# A nanobody on the helices of Mpal_0722

The surface this nanobody covers is mostly helical, with nonpolar patches set among charged side chains. It belongs to the UPF0305 protein Mpal_0722 from Methanomicrobiales. All structures here are computer models, and their effects on binding are predicted rather than measured.

Target sequence: MNGSDLLLRIQSDLEEISGYTSRIAVEIPLRSEEPSTIISRLAVYNYQTYLEIRSLSGIAPDFEIDEKRLGQMYSVLAHYLDRYAPGNEDLHCYVTAISIYLTFIAHKPLHPPGSFSEEIQIVRRGSLYYCSGRRKFIRDNPSLCRFCVCQPA

Starting nanobody: QVQLQESGGGLVQAGGSLRLSCAASGRTFKVQAMGWFRQAPGKEREFVATIKVFDPDTYYTDSVKGRFTISRDNAKNTVYLQMNSLKPDDTAVYYCAASLSWSGNLRDESRYNYWGQGTQVTVSS

Modelled complex:
């Protein structure tokens, strides 16, 4: 499949949870003054990514997607979300769609650039991203770091 | 919360061809594999073919190898079973099935969480 096929699939998945995304669409923009917590930073980053996905007309770079790597990421995401957010089907769909988009289409980190947390600092140098947390967190079981575009910092 | 809809069944003479389609809808983001099972009158449901959604591994029962081809259009969430050189022994209700399992034996019926209503394929001699 190519990038446009994947983008259409991601957009379709997000449409299936329109009730959930409608609720976060009200909550996130009205909380622009929210305290700068790790959870809030990730929620804002994911919502900005959701808006980016929704703004696209289904046109993405016409390049082939590595379908084996894509399938592996879907599988690890399912395992990851079952462990860390059990039972929240709408959140699972939302985070999965955003994470796949960031990795395979946008080529952006899974965490917001900058000082995300004490252990995760992400610096952009040219077209590459470097994550201080990658060496530690890639060893977690499960871990999404092997799919993240960030290099070790 | 996955719905599966089969189409393309019917009556065909021996040696002919049919193409079955299975469209998945609903919350399909967790589906890891889709496949086909069949049940002839008076027999247990048996595995026919399956395909992984994002890793194009395919699996076939021996009696259909070389005659049937499973394929997938990931953009449409649709799986196809191209059935060539049909024999009267292929007469059955064909069921589409979807698995949430990312590993294990995908020939095993117990791995499949969602099922279609089935489509009749009748091969006349």

Numbering runs sequentially along each chain, with no antibody scheme. Initially, the binder's CDR1 loop rests Phe29 against target His92, Cys93 and Thr96, while its Arg27 and Lys30 form salt bridges. In CDR2, binder Phe54 lies against target Arg9, Leu70, Gly71 and Tyr74.

## CDR2 and CDR1 around target Tyr74

Q: What does F54V do in CDR2?

A: The variant is less likely to bind, by the model. Binder Phe54 offers broad packing and a backbone hydrogen bond to target Lys68, whereas the valine variant has no reliable placement. Valine is probably too short to cover the patch.

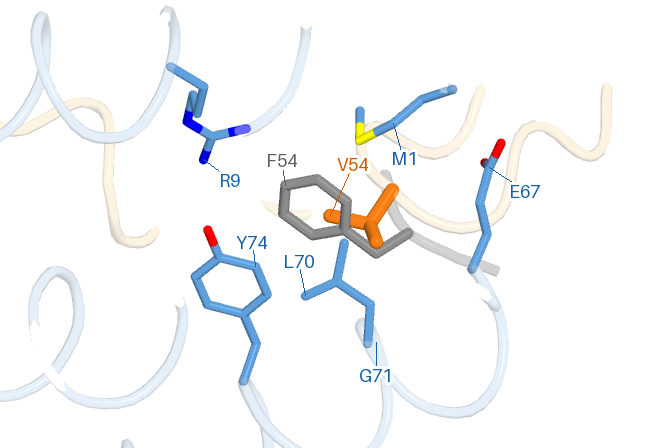
F54V near target Arg9, Leu70 and Tyr74, with the old side chain gray, the new one orange and target residues blue. The close-ups each come from a single predicted structure, whose polar contacts are dashed; the text follows the consensus of the predictions, so the two can differ.

Q: How does G26A/F54L compare with the start?

A: It comes out behind in the prediction, with its position uncertain. Binder Gly26, in CDR1, only grazes target Glu16. Leucine at 54 remains hydrophobic but lacks the flat ring, a plausible cost, although the alanine may contribute.

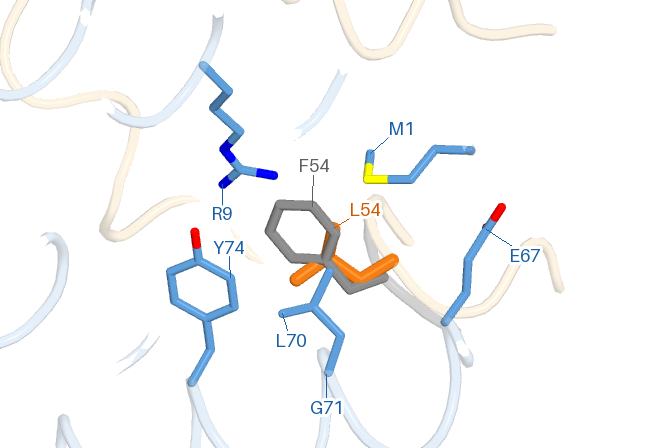
F54L beside target Arg9, Leu70 and Tyr74.

Q: What about Q32L in CDR1?

A: The modelled interface improves, and this becomes the current lead. Binder Gln32 hardly engages the target, while Leu32 nestles against target Tyr74 and Ser75. A nonpolar side chain probably suits the tyrosine ring better than an amide, outweighing the loss of binder Phe54's backbone hydrogen bond.

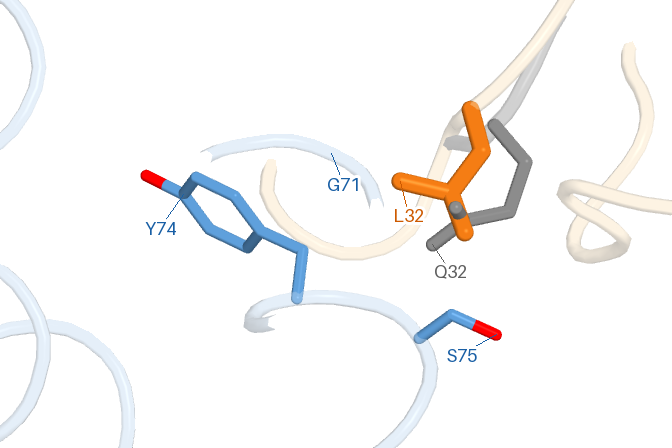
Q32L with target Gly71, Tyr74 and Ser75.

## The patches at target Cys93 and Lys68

Q: What follows from F29V in CDR1?

A: The design falls far behind in the prediction. Binder Phe29 touches target Asp13, His92, Cys93 and Thr96 in the current lead, and with valine no convincing complex forms. This single mutation suggests that a small hydrophobic group cannot span the site.

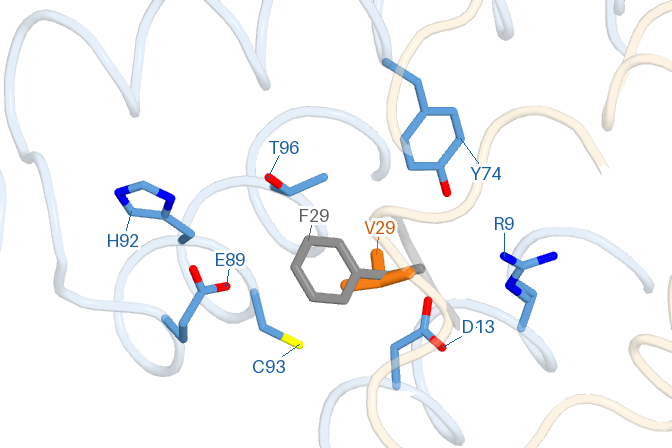
F29V among target Asp13, His92, Cys93 and Thr96.

Q: How does G26N/L32V/D55Y fare?

A: The modelled interface deteriorates sharply, leaving no dependable pose. Valine may fall short of target Tyr74, and tyrosine replaces a small acidic residue lying against target Lys68. Their effects cannot be separated from that of the new asparagine.

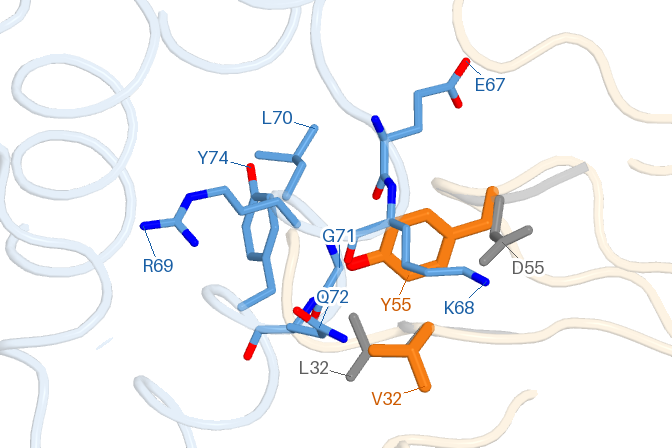
D55Y and L32V laid onto the earlier design's pose, near target Lys68 and Tyr74.

Q: And F29L/F54I/D55N?

A: By the model, binding is much less likely, and the nanobody cannot be placed reliably. Two contacting rings become aliphatic side chains, and binder position 55 loses its negative charge beside target Lys68. Poorer packing on both patches is a reasonable guess.

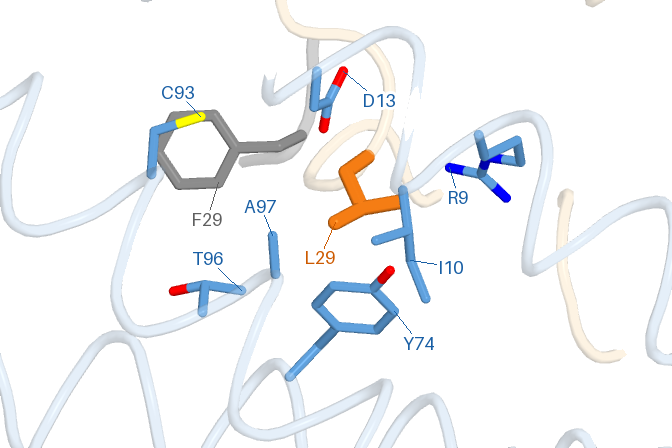
F29L near target Asp13, Cys93 and Thr96.

Q: What happens with F54W/D55G in CDR2?

A: This pair comes out ahead in the prediction and is carried forward. Binder Trp54 covers much the same patch as phenylalanine, including target Met1, Arg9 and Tyr74. Binder position 55 trades packing against target Lys68 for a backbone hydrogen bond to target Glu67. Glycine may let the loop adjust while removing an acid near that glutamate, but this step isolates neither mutation.

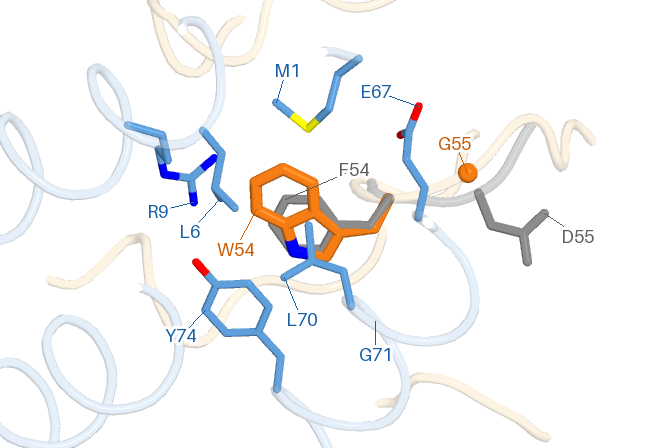
F54W and D55G with target Met1, Arg9, Glu67 and Tyr74.

## CDR1 and its edge at target Glu16

Q: Where does G26F/L32V leave the design?

A: It lands far behind in the prediction, without a trustworthy pose. A bulky ring replaces flexible glycine near target Glu16, and the side chain facing target Tyr74 and Ser75 shortens. Either change could disturb how CDR1 sits.

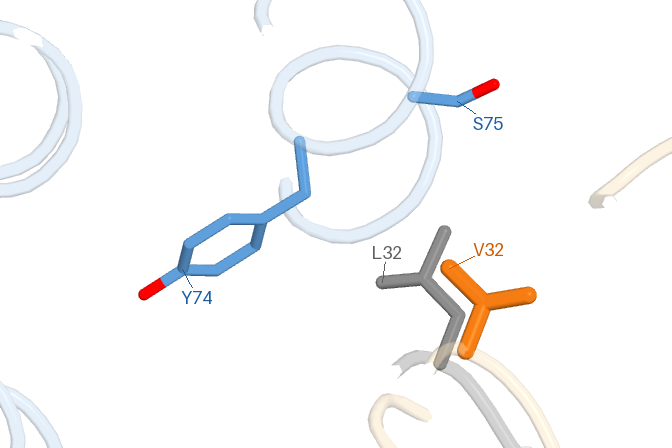
L32V beside target Tyr74 and Ser75.

Q: What is the effect of F29L/K30E/G55E?

A: The modelled interface deteriorates badly, and no clear arrangement emerges. In the current lead, binder Lys30 pairs with target Glu89 and binder Gly55 bonds to target Glu67. Both new glutamates would therefore face acids, so repulsion may compound the loss of the ring at 29.

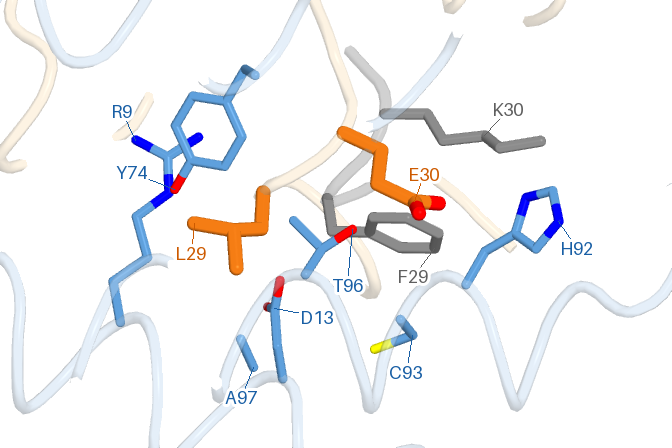
F29L and K30E near target His92, Cys93 and Thr96.

Q: What does G26S do alone?

A: It makes binding more likely, by the model, and joins the current lead. Serine itself still only brushes target Glu16, but the backbone of binder Arg27 now hydrogen-bonds to that residue. Binder Trp54 also gains contact with target Glu67, and binder Trp102 with target Gln72. The benefit seems indirect, perhaps through loop positioning.

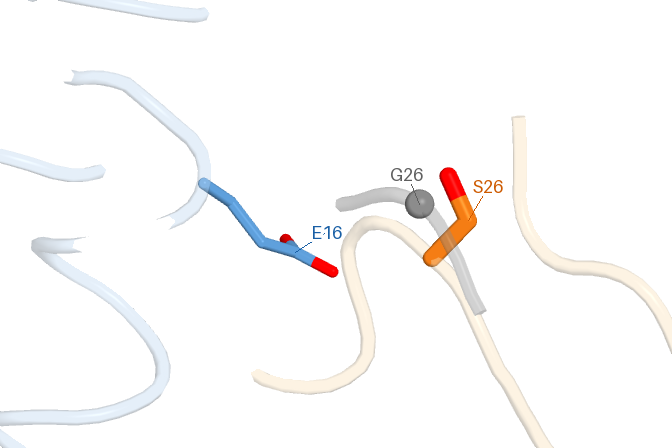
G26S beside target Glu16.

## CDR2 against target Arg9 and Leu70

Q: How does W54F play out in this background?

A: The prediction is about level, so tryptophan stays. Both rings contact the same target residues, although binder Thr28 loses its backbone hydrogen bond to target Arg9. Either aromatic appears adequate here.

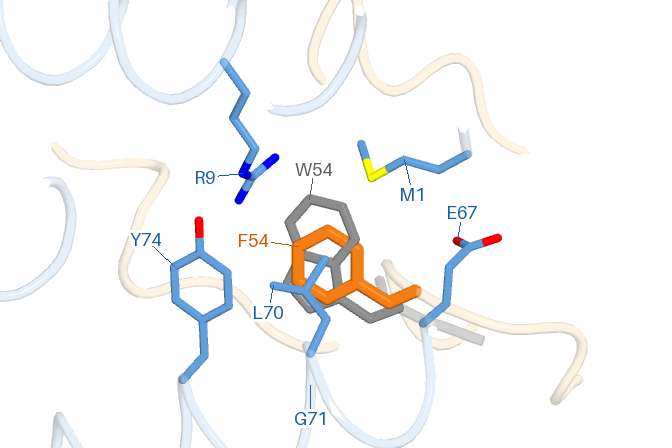
W54F with target Arg9, Leu70 and Tyr74.

Q: What comes of S26E/F29L/W54L?

A: The variant is far less likely to bind, by the model, and its placement is unresolved. Leucines replace the rings on both packing patches, and a new acid sits near target Glu16. Lost surface coverage and repulsion may both contribute.

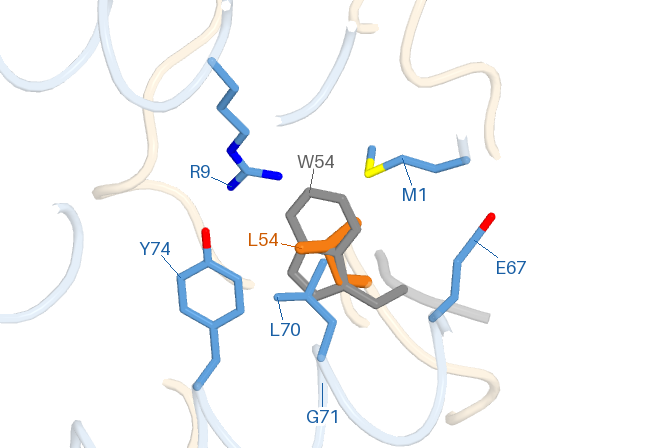
W54L among target Met1, Arg9, Leu70 and Tyr74.

## CDR3 and the loops around target Tyr74

Q: Does L100F in CDR3 change anything?

A: The modelled interface holds about steady, and the mutation is not kept. Neither side chain makes lasting contact with the target, so the ring apparently has nothing to engage.

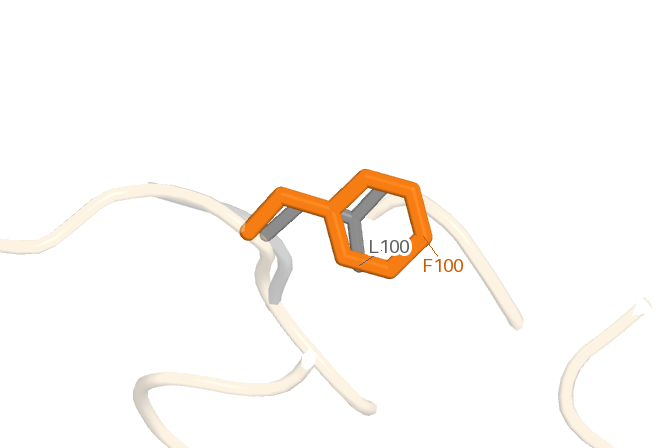
L100F, with no target residue close enough to draw.

Q: What about the charge reversal R111E, also in CDR3?

A: It roughly ties in the prediction, leaving the current lead in place. Neither arginine nor glutamate has a consistent target partner, which may explain the indifference to charge.

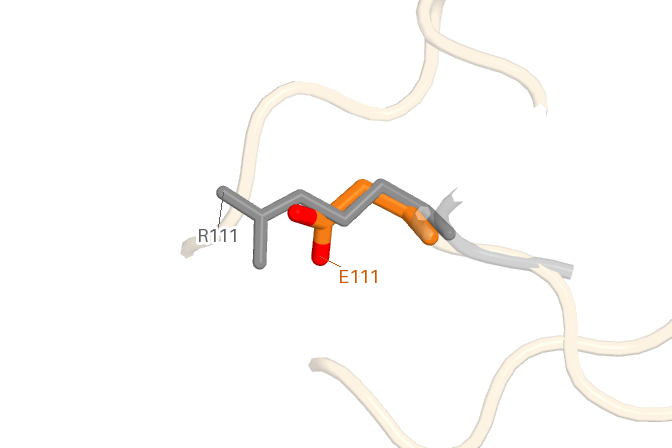
R111E, with no target residue within drawing range.

Q: How does CDR1 take L32W?

A: Binding becomes much less likely, by the model. Binder Leu32 fits against target Tyr74 and Ser75, but the tryptophan variant finds no settled position. Its large double ring probably crowds the helix.

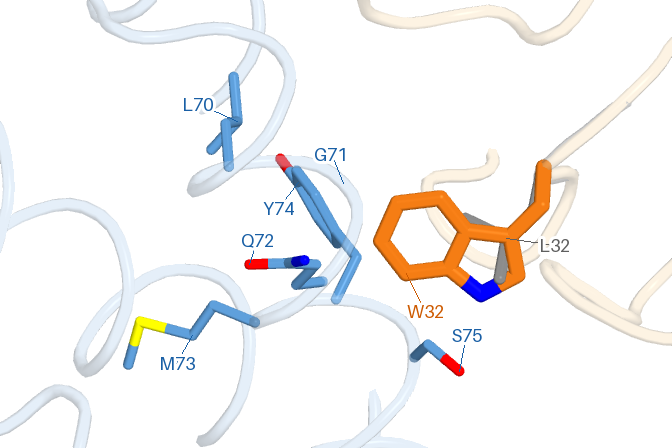
L32W laid onto the earlier design's pose, by target Gly71, Tyr74 and Ser75.

Q: What does W54F/D108L/R111E produce?

A: The modelled interface improves, and all three mutations enter the current lead. Binder Phe54 retains the tryptophan's contacts except target Gly71. Binder Ser26 gains a hydrogen bond to target Glu16, while binder Thr28 loses its bond to target Arg9. Neither CDR3 position touches the target steadily, before or after, so contacts do not clearly explain the gain. W54F and R111E are each about neutral alone, and D108L is untested alone.

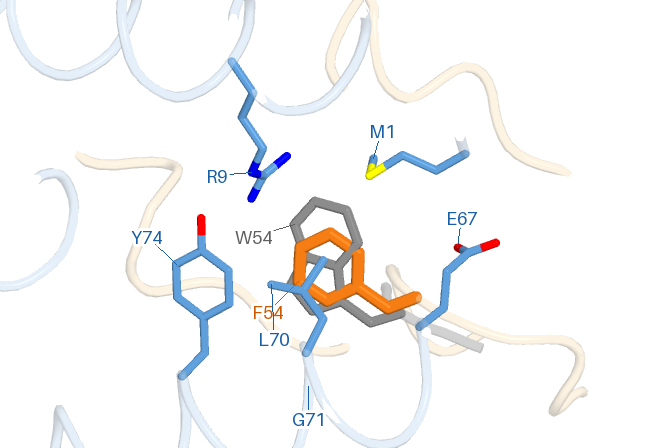
W54F beside target Arg9, Glu67, Gly71 and Tyr74.

Q: With those CDR3 mutations present, what does F54W do?

A: It comes out behind in the prediction, so phenylalanine stays. Tryptophan regains target Gly71 and binder Asn77 bonds to target Arg9, but the bond from binder Ser26 to target Glu16 disappears. Given the earlier tie, the preferred ring seems to depend on the rest of the nanobody.

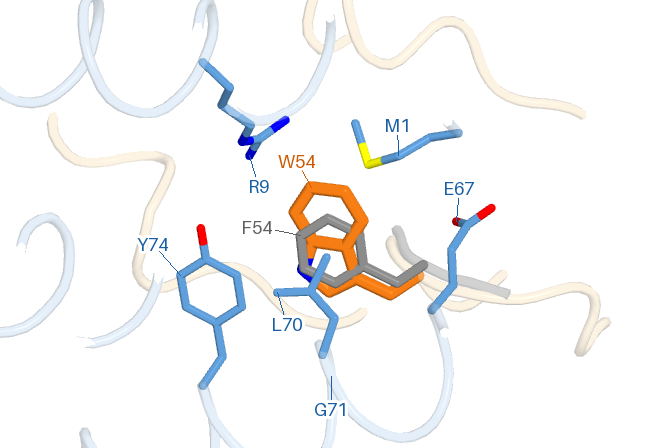
F54W beside target Arg9, Gly71 and Tyr74.

## CDR1 near target His92

Q: What happens with F29R?

A: The modelled interface deteriorates greatly. Binder Phe29's packing against target His92, Cys93 and Thr96 gives way to arginine salt bridges with target Asp82 and Glu89, and the nanobody shifts. Binder Lys30 loses its bridge to target Glu89, which binder Thr28 now contacts, and the hydrogen bonds at target Glu16 rearrange. The new charge pairs apparently cannot repay the lost packing and displaced loop.

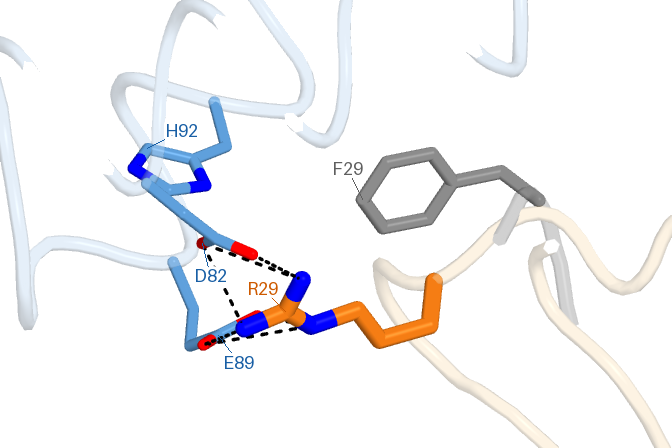
F29R with target Asp82, Glu89 and His92, the old binder laid onto the new pose.

## The whole interface

The best design comes from the W54F/D108L/R111E step and differs from the start by G26S/Q32L/D55G/D108L/R111E. It comes out far ahead of the start in the prediction, with a confidently modelled interface.

Final nanobody: QVQLQESGGGLVQAGGSLRLSCAASSRTFKVLAMGWFRQAPGKEREFVATIKVFGPDTYYTDSVKGRFTISRDNAKNTVYLQMNSLKPDDTAVYYCAASLSWSGNLRLESEYNYWGQGTQVTVSS

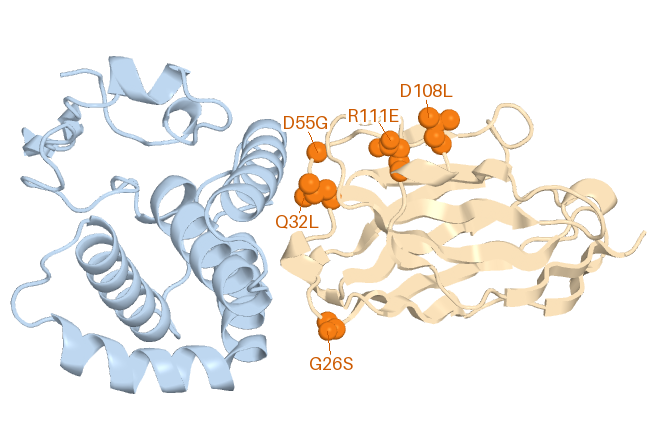
The final complex, with the target pale blue, the binder pale orange and side chains that differ from the start as orange spheres.

The predictions favor two aromatic anchors on the binder: phenylalanine at 29 against target His92, Cys93 and Thr96, and a ring at 54 against target Arg9, Leu70 and Tyr74. Phenylalanine is preferred at 54 in the final background. At binder position 32, leucine suits target Tyr74 and Ser75 better than glutamine or tryptophan.

Around this packing, the favored binder meets the target's acids with hydrogen bond donors and positive charges. Its Ser26, Arg27, Lys30 and Gly55 backbone face target Glu16, Asp90, Glu89 and Glu67, respectively.

The predictions argue against valine at either anchor, arginine at 29 and tryptophan at 32. Less certainly, since these appear only in combinations, they also disfavor other aliphatic anchors, valine at 32, and glutamate at binder positions 26, 30 or 55.